Side-chain replacements in a minibinder against a Lachnospiraceae helix-turn-helix protein

Target, a helix-turn-helix protein from Lachnospiraceae, or possibly one domain of it: MQIEKYIADKITFLCEKRDISKYRLSQLSGISQSSLGRIMAQENLPSLITLEKICAALGVTLSQLFSGR

Starting binder, 79 residues: NSPSEGMSAAEVRELIDSMLDFVAKTKHRRDRIRAQKGAISILKQLRAVLKGSPEKVAILDKAIKRLEEMVAEDEAALQ

Predicted structure:
């Protein structure tokens, strides 16, 4: 499995678990909808800064983002 | 100020272990090389955030070197 798909799938799962829309994730993280769209379309592996913003918005750590299931 | 600036050595090791586990489970060689390079990039960015801590830098440098060796092995196998 490609790492970009893994990250996109994990973010989708966490959003569903926390009942957060993609639009709301954009607002909470400060990441533009276009940048988030590229991540979710598996076009980019996010930078550390982008991952930190996503983690803060979702209430998880970097390690939790990469952890299995 | 990056939230990662506050990571403990244990948290840095935990992140590295999660990345190495993902890489080890990636069986397709080209996908694995991409994962290894992605992990290296993130760990180098973290190293810059944590460069005031020699202990954490040493942990990161060891992981980066290991991943770079894995990239070299996988790229050689494609030739």
């Amino acid at each position: 499995m490609q790492i970009e798909k893994y990250i996109a799938d994990k973010i989708t799962f966490l959003c569903e678990k926390r009942d957060i829309s993609k639009y709301r994730l954009s607002q909470l993280s400060g990441i533009s909808q276009s940048s988030l769209g590229r991540i979710m379309a598996q076009e980019n592996l996010p930078s550390l800064i982008t991952l930190e913003k996503i983690c803060a918005a979702l209430g998880v750590t970097l390690s939790q983002l990469f952890s299995g299931r | 100020n990056s939230p990662s600036e506050g990571m403990s050595a244990a948290e840095v090791r935990e992140l590295i272990d999660s990345m190495l586990d993902f890489v080890a489970k990636t069986k397709h060689r080209r996908d694995r090389i991409r994962a290894q390079k992605g992990a290296i990039s993130i760990l180098k960015q973290l190293r810059a955030v944590l460069k005031g801590s020699p202990e954490k830098v040493a942990i990161l440098d060891k992981a980066i070197k290991r991943l770079e060796e894995m990239v070299a092995e996988d790229e050689a196998a494609l030739q």

The site combines a largely hydrophobic surface on the target (Ile3, Tyr6, Leu45, Leu48, Leu51, Leu62 and Phe66) with polar residues such as Gln2, Glu4, Glu52 and Ser63. The binder meets it with three elements. Its N-terminal loop lies against target Glu52, its first helix runs past target Leu62, Ser63, Phe66, Ile3 and Tyr6, and its second helix reaches from the target's N-terminus to target Leu48.

All structures and binding effects here are computed, and would need testing in the laboratory. Each mutant is made from the running best, initially the starting binder, and a replacement is carried forward only if it improves predicted binding.

1. Gln45→Leu changes a residue in the binder's second helix that rests against target Leu48 and hydrogen-bonds to its backbone. The predicted binding call is a large loss. The mutant has no reliable modelled position on the target, so its contacts cannot be read. Leucine could supply hydrophobic contact but not the hydrogen bond, and it may leave a target backbone group covered without a partner.

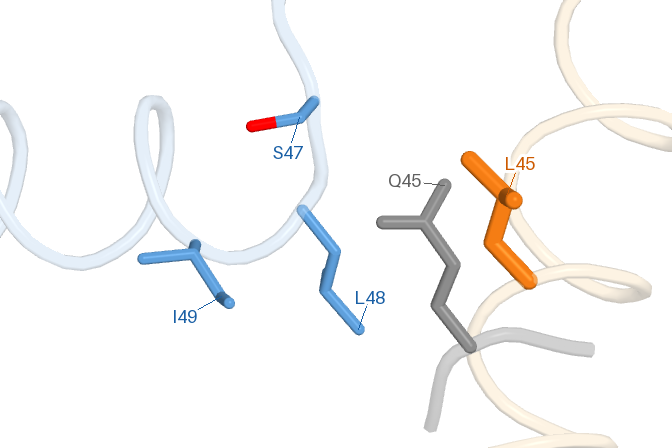
Gln45→Leu near target Ser47, Leu48 and Ile49, with the old side chain in gray, the new one in orange and target residues in blue. Here and below, any dashes link polar atoms that lie close in one sampled model; the discussion ignores those that don't recur across predictions.

2. Ser2→Asn alters the binder's N-terminal loop, where the serine hydrogen-bonds to target Glu52. The replacement has essentially no effect on predicted binding. Asparagine only grazes Glu52, so the original bond appears dispensable, perhaps because binder Ser4 also holds that glutamate.

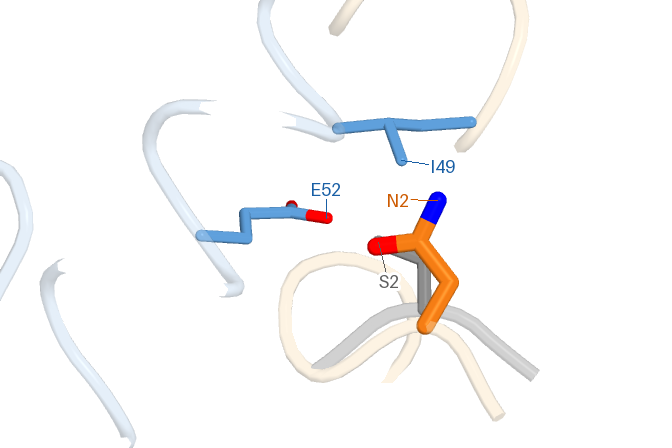
Ser2→Asn beside target Ile49 and Glu52.

3. Met19→Ile replaces a first-helix residue that lies against target Phe66. Compared with the running best, this variant's predicted binding is about equivalent. Isoleucine keeps the contact, although binder Ile42 loses its own with the same ring. One hydrophobic side chain seems to serve about as well as the other here.

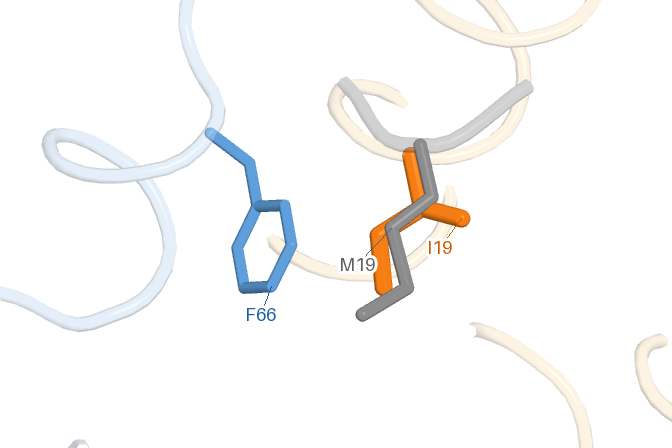
Met19→Ile next to target Phe66.

4. Leu46→Phe puts an aromatic ring in the second helix, where the leucine touches target Leu48. Carrying it, the binder is predicted to interact with the target far more weakly than the running best does. No dependable bound arrangement emerges. Both residues are hydrophobic, so shape is the likely problem: a broad, rigid ring may not fit where the leucine does.

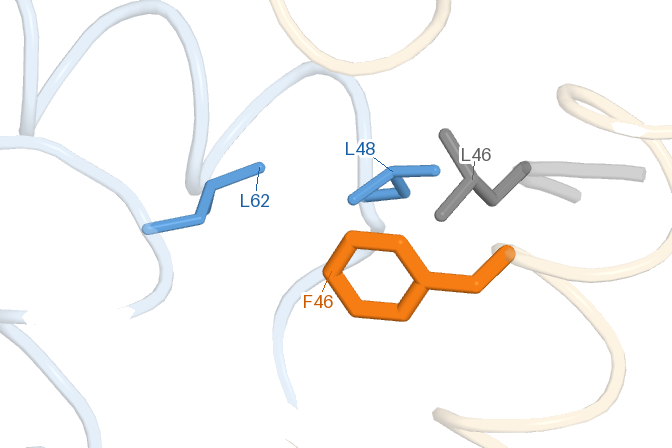
Leu46→Phe with target Leu48 and Leu62.

5. Ser18→Leu removes a first-helix hydroxyl that hydrogen-bonds to target Ser63, from a residue that also touches target Phe66. The computed call is no real change. Leucine lies against target Ser63, Phe66 and Ser67. Elsewhere, binder Phe22 picks up target Met1, and binder Asp31 lets go of target Gln2. The added nonpolar contact may roughly repay the lost hydrogen bond.

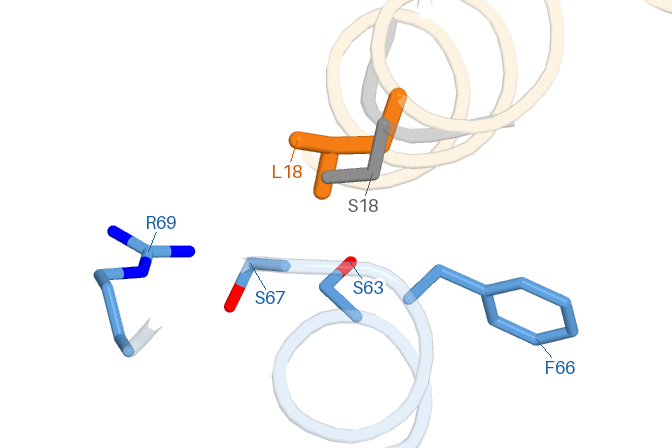
Ser18→Leu among target Ser63, Phe66, Ser67 and Arg69.

6. Ser18→Val gives the same serine, with its contacts to target Ser63 and Phe66, a shorter branched substitute. It improves predicted binding and joins the running best. Valine sits against target Phe66 and Ser67, and the backbone of binder Leu15 now hydrogen-bonds to target Ser63. Binder Leu15 and Ile42 both leave target Phe66, and Ile42 trades target Leu45 for Leu48. Since leucine brought no gain, hydrophobicity alone is not the explanation. Valine's compact shape plausibly covers the ring while letting Ser63 find a new partner.

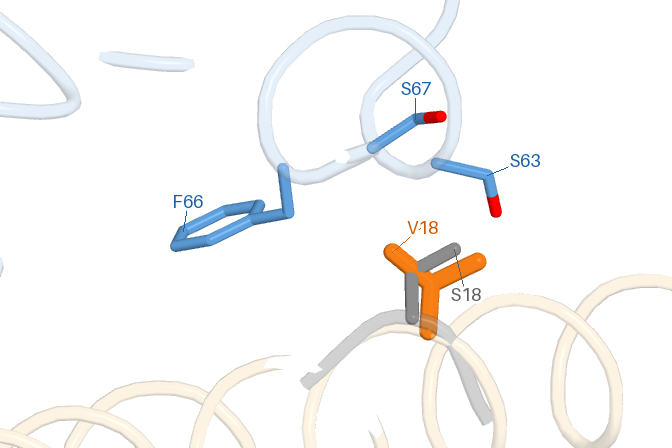
Ser18→Val among target Ser63, Phe66 and Ser67.

7. Ala35→Pro falls within the second helix, where the alanine's methyl group meets target Ile3. Against the running best, the variant's modelled binding is much worse. Proline touches target Gln2 instead, binder Asp31 loses target Met1 and Gln2, and binder Ile42 loses target Leu48. Proline lacks the amide hydrogen used in helical hydrogen bonding, and probably distorts this stretch.

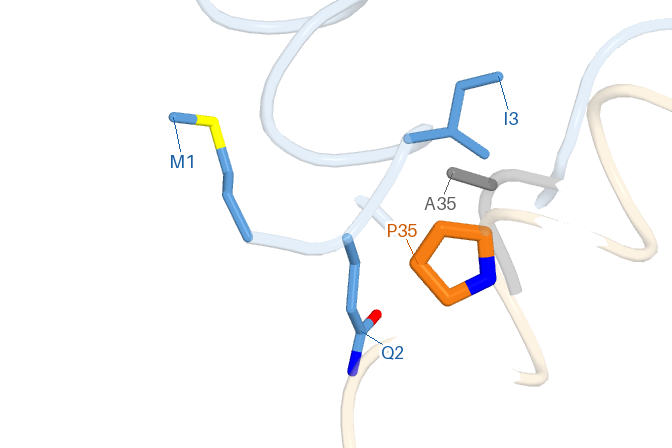
Ala35→Pro facing target Met1, Gln2 and Ile3.

8. Ala35→Ile enlarges the same small side chain opposite target Ile3. With it, the predicted interaction is far weaker than that of the running best, and the binder's placement becomes uncertain. Together with the proline result, this suggests that the position needs an undisturbed helix lying close to the target, with little room beyond a methyl group.

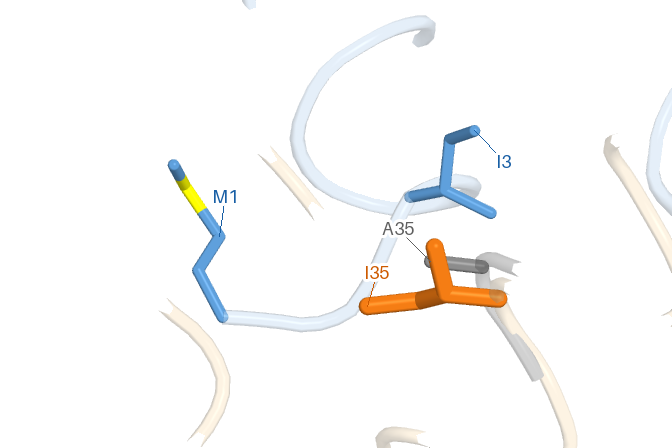
Ala35→Ile facing target Met1 and Ile3.

9. Ser4→Glu changes a binder loop residue that hydrogen-bonds to target Glu52 through both its backbone and its side chain. The predicted call is a heavy loss, with no trustworthy model of the complex. The likely cause is twofold: the hydroxyl donor disappears, and a negative charge arrives beside the target's own carboxylate.

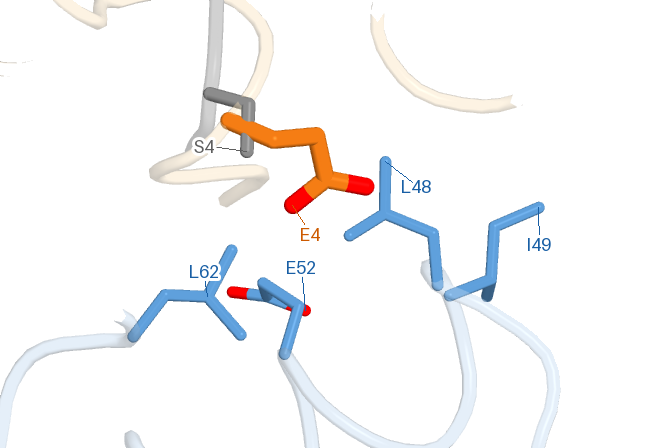
Binder Ser4→Glu near target Leu48, Ile49, Glu52 and Leu62.

10. Ala39→Phe adds bulk at a second-helix position that has no steady contact with the target. It strengthens predicted binding and is carried forward alongside Val18. The ring touches both target Ile3 and Phe66. Binder Ile42 returns to target Leu45 and Phe66 while leaving Leu48, and binder Met19 loses target Phe66. Phenylalanine appears to fill a hydrophobic gap that alanine was too short to reach across.

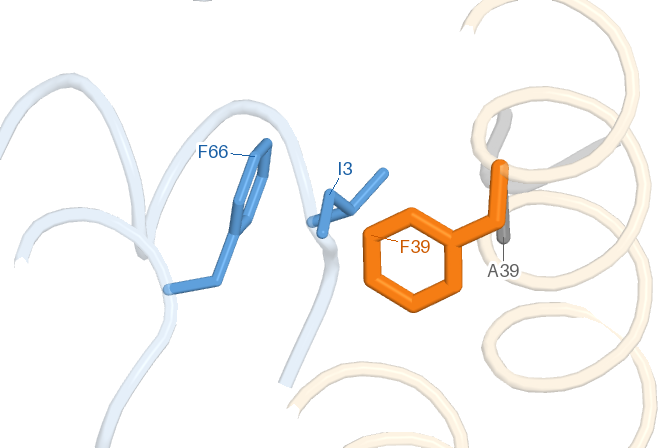
Ala39→Phe with target Ile3 and Phe66.

11. Arg34→Leu removes a positive charge from the second helix. The arginine formed a salt bridge with target Glu4 in the starting binder, and simply rests against it in the running best. The variant's predicted binding is judged equivalent. Leucine only brushes target Ile3 and Glu4, suggesting that the arginine's contact contributes little.

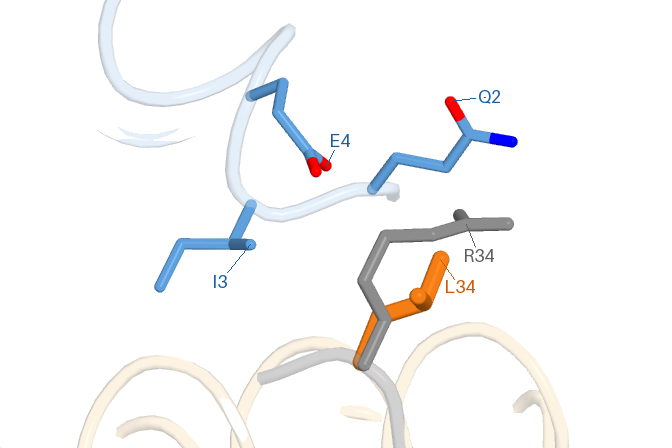
Arg34→Leu near target Gln2, Ile3 and Glu4.

12. Gln45→Glu swaps an amide for a carboxylate at the binder residue that touches target Leu48 and bonds to its backbone. The modelled interaction roughly matches that of the running best, so glutamine stays. Glutamate keeps both contacts and adds target Ser47, while binder Ile42 loses target Phe66. Set beside the leucine mutant, this points to a need for a hydrogen-bond acceptor, either neutral or charged.

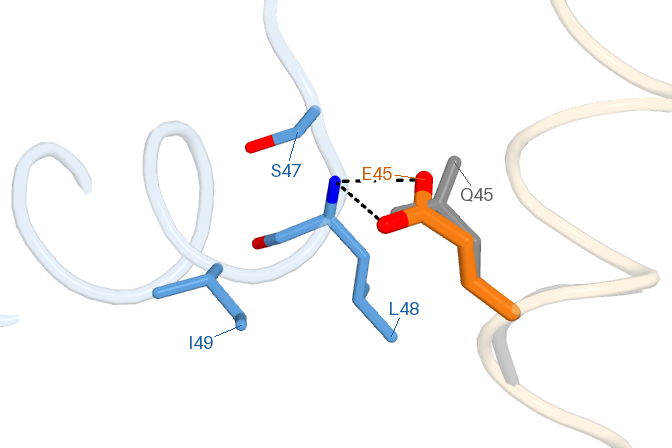
Gln45→Glu beside target Ser47, Leu48 and Ile49.

13. Phe39→Arg exchanges the ring that contacts target Ile3 and Phe66 for a long, charged side chain. The computed binding call is a large loss. The binder can no longer be placed on the target with any certainty. Arginine probably gives up the ring's close fit and forces a charge into nonpolar surroundings, where shedding water is costly.

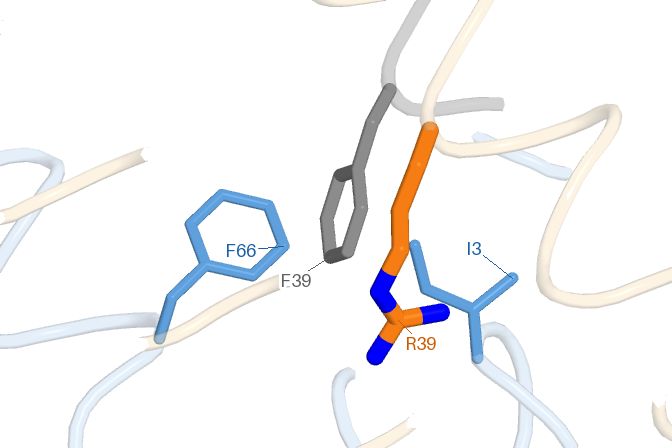
Phe39→Arg with target Ile3 and Phe66.

14. Arg34→His returns to the arginine lying against target Glu4. It leaves predicted binding about where it was. Histidine touches Glu4 and hydrogen-bonds to it, while binder Ile42 loses target Phe66. A new hydrogen bond need not bring a gain, especially if water can satisfy the same groups equally well.

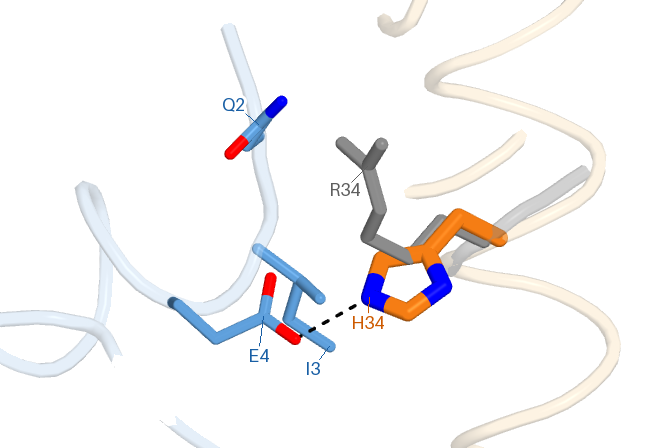
Arg34→His near target Gln2, Ile3 and Glu4.

15. Phe39→Trp places a larger aromatic group at the contact with target Ile3 and Phe66. Relative to the running best, this variant's binding is predicted to be far worse. Tryptophan still touches both residues, and binder Leu15 and Met19 regain target Phe66 as binder Ile42 loses it. These contacts do not explain so large a drop. The indole may be too bulky for a space that suits phenylalanine.

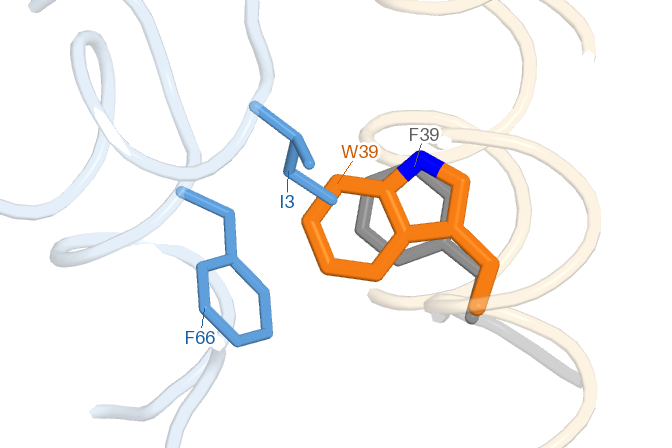
Phe39→Trp with target Ile3 and Phe66.

16. Leu15→Ile moves the branch point of a first-helix residue that touches target Leu62 and bonds through its backbone to target Ser63. The resulting interaction is predicted to be much weaker than that of the running best. Isoleucine contacts target Leu62, Ser63 and Phe66, but the backbone bond is gone. Binder Glu14 now hydrogen-bonds to Ser63, binder Glu11 touches it, and binder Met19 regains Phe66, while binder Val18 loses target Ser67 and binder Asp31 loses target Met1. Branching close to the backbone may shift the helix into a poorer fit, although the contacts alone leave the cause open.

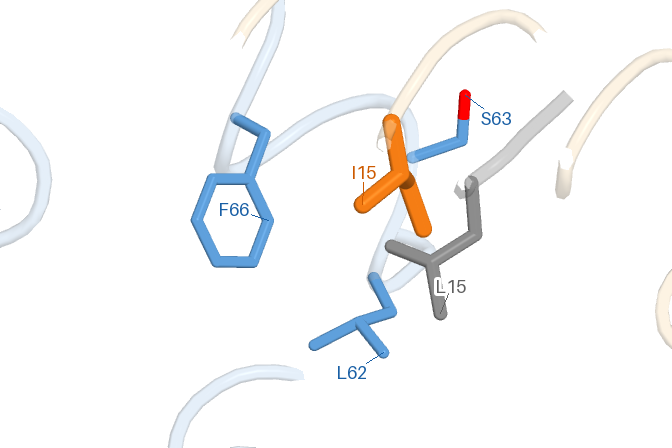
Leu15→Ile among target Leu62, Ser63 and Phe66.

17. Arg34→Val shortens the binder side chain that rests against target Glu4. The predicted call is no appreciable change. Valine makes only glancing contact with target Ile3 and Glu4. With leucine, histidine and valine all tolerated, the interface seems to depend little on this position's charge or length.

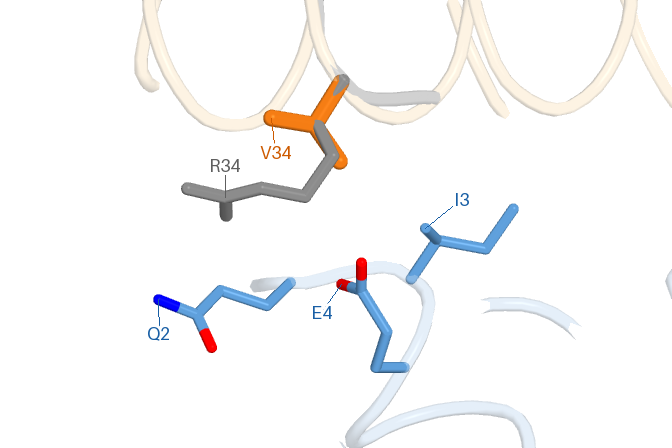
Arg34→Val near target Gln2, Ile3 and Glu4.

18. Pro3→His replaces the binder loop proline that lies against target Glu52. It has no clear effect on computed binding. Histidine skims target Glu52 and Ala56, and binder Ile42 loses target Leu45. Like position 2, this part of the loop appears to be only loosely engaged.

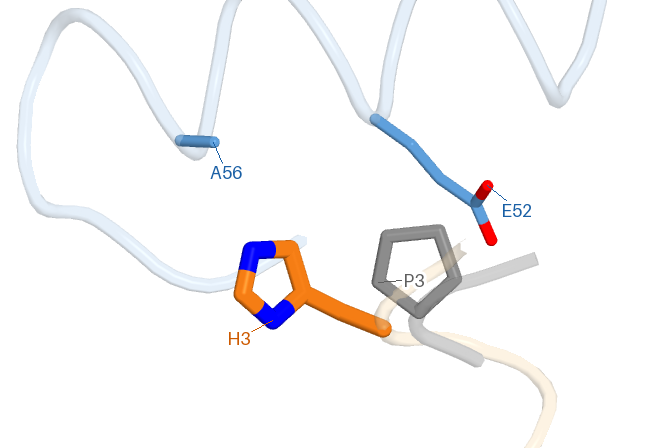
Pro3→His near target Glu52 and Ala56.

The best design overall carries Ser18→Val + Ala39→Phe. Its predicted binding is far better than the starting binder's, and its interface is modelled with confidence.

Final binder: NSPSEGMSAAEVRELIDVMLDFVAKTKHRRDRIRAQKGFISILKQLRAVLKGSPEKVAILDKAIKRLEEMVAEDEAALQ

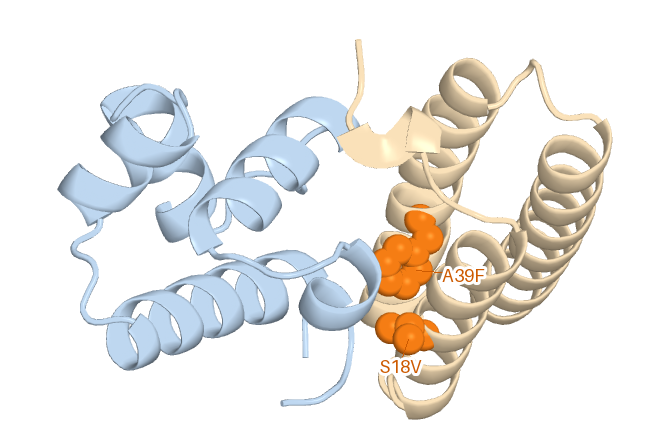
The final complex, with the target in pale blue, the binder in pale orange, and the changed side chains Val18 and Phe39 as orange spheres.

For this target, the predictions favor closely fitted hydrophobic side chains around its Ile3 and Phe66: phenylalanine at binder position 39 and a compact valine at 18. They also favor keeping a small alanine at 35 against target Ile3, and leucines at 15 and 46 against target Leu62 and Leu48. Binder Phe22 and Ile42 contribute to the same hydrophobic face, but no mutant tests them.

Two polar positions appear to matter: serine at binder position 4, which bonds to target Glu52, and an acceptor such as glutamine or glutamate at 45, which bonds to the backbone of target Leu48. Binder positions 2, 3, 19 and 34 tolerate the replacements tried, with no predicted gain.

The predictions argue against a negative charge at binder position 4, a nonpolar side chain at 45, proline or extra bulk at 35, and a charged or oversized residue at 39. They also discourage assuming that similar hydrophobic residues are interchangeable, since isoleucine at 15 and phenylalanine at 46 each carry a large computed cost.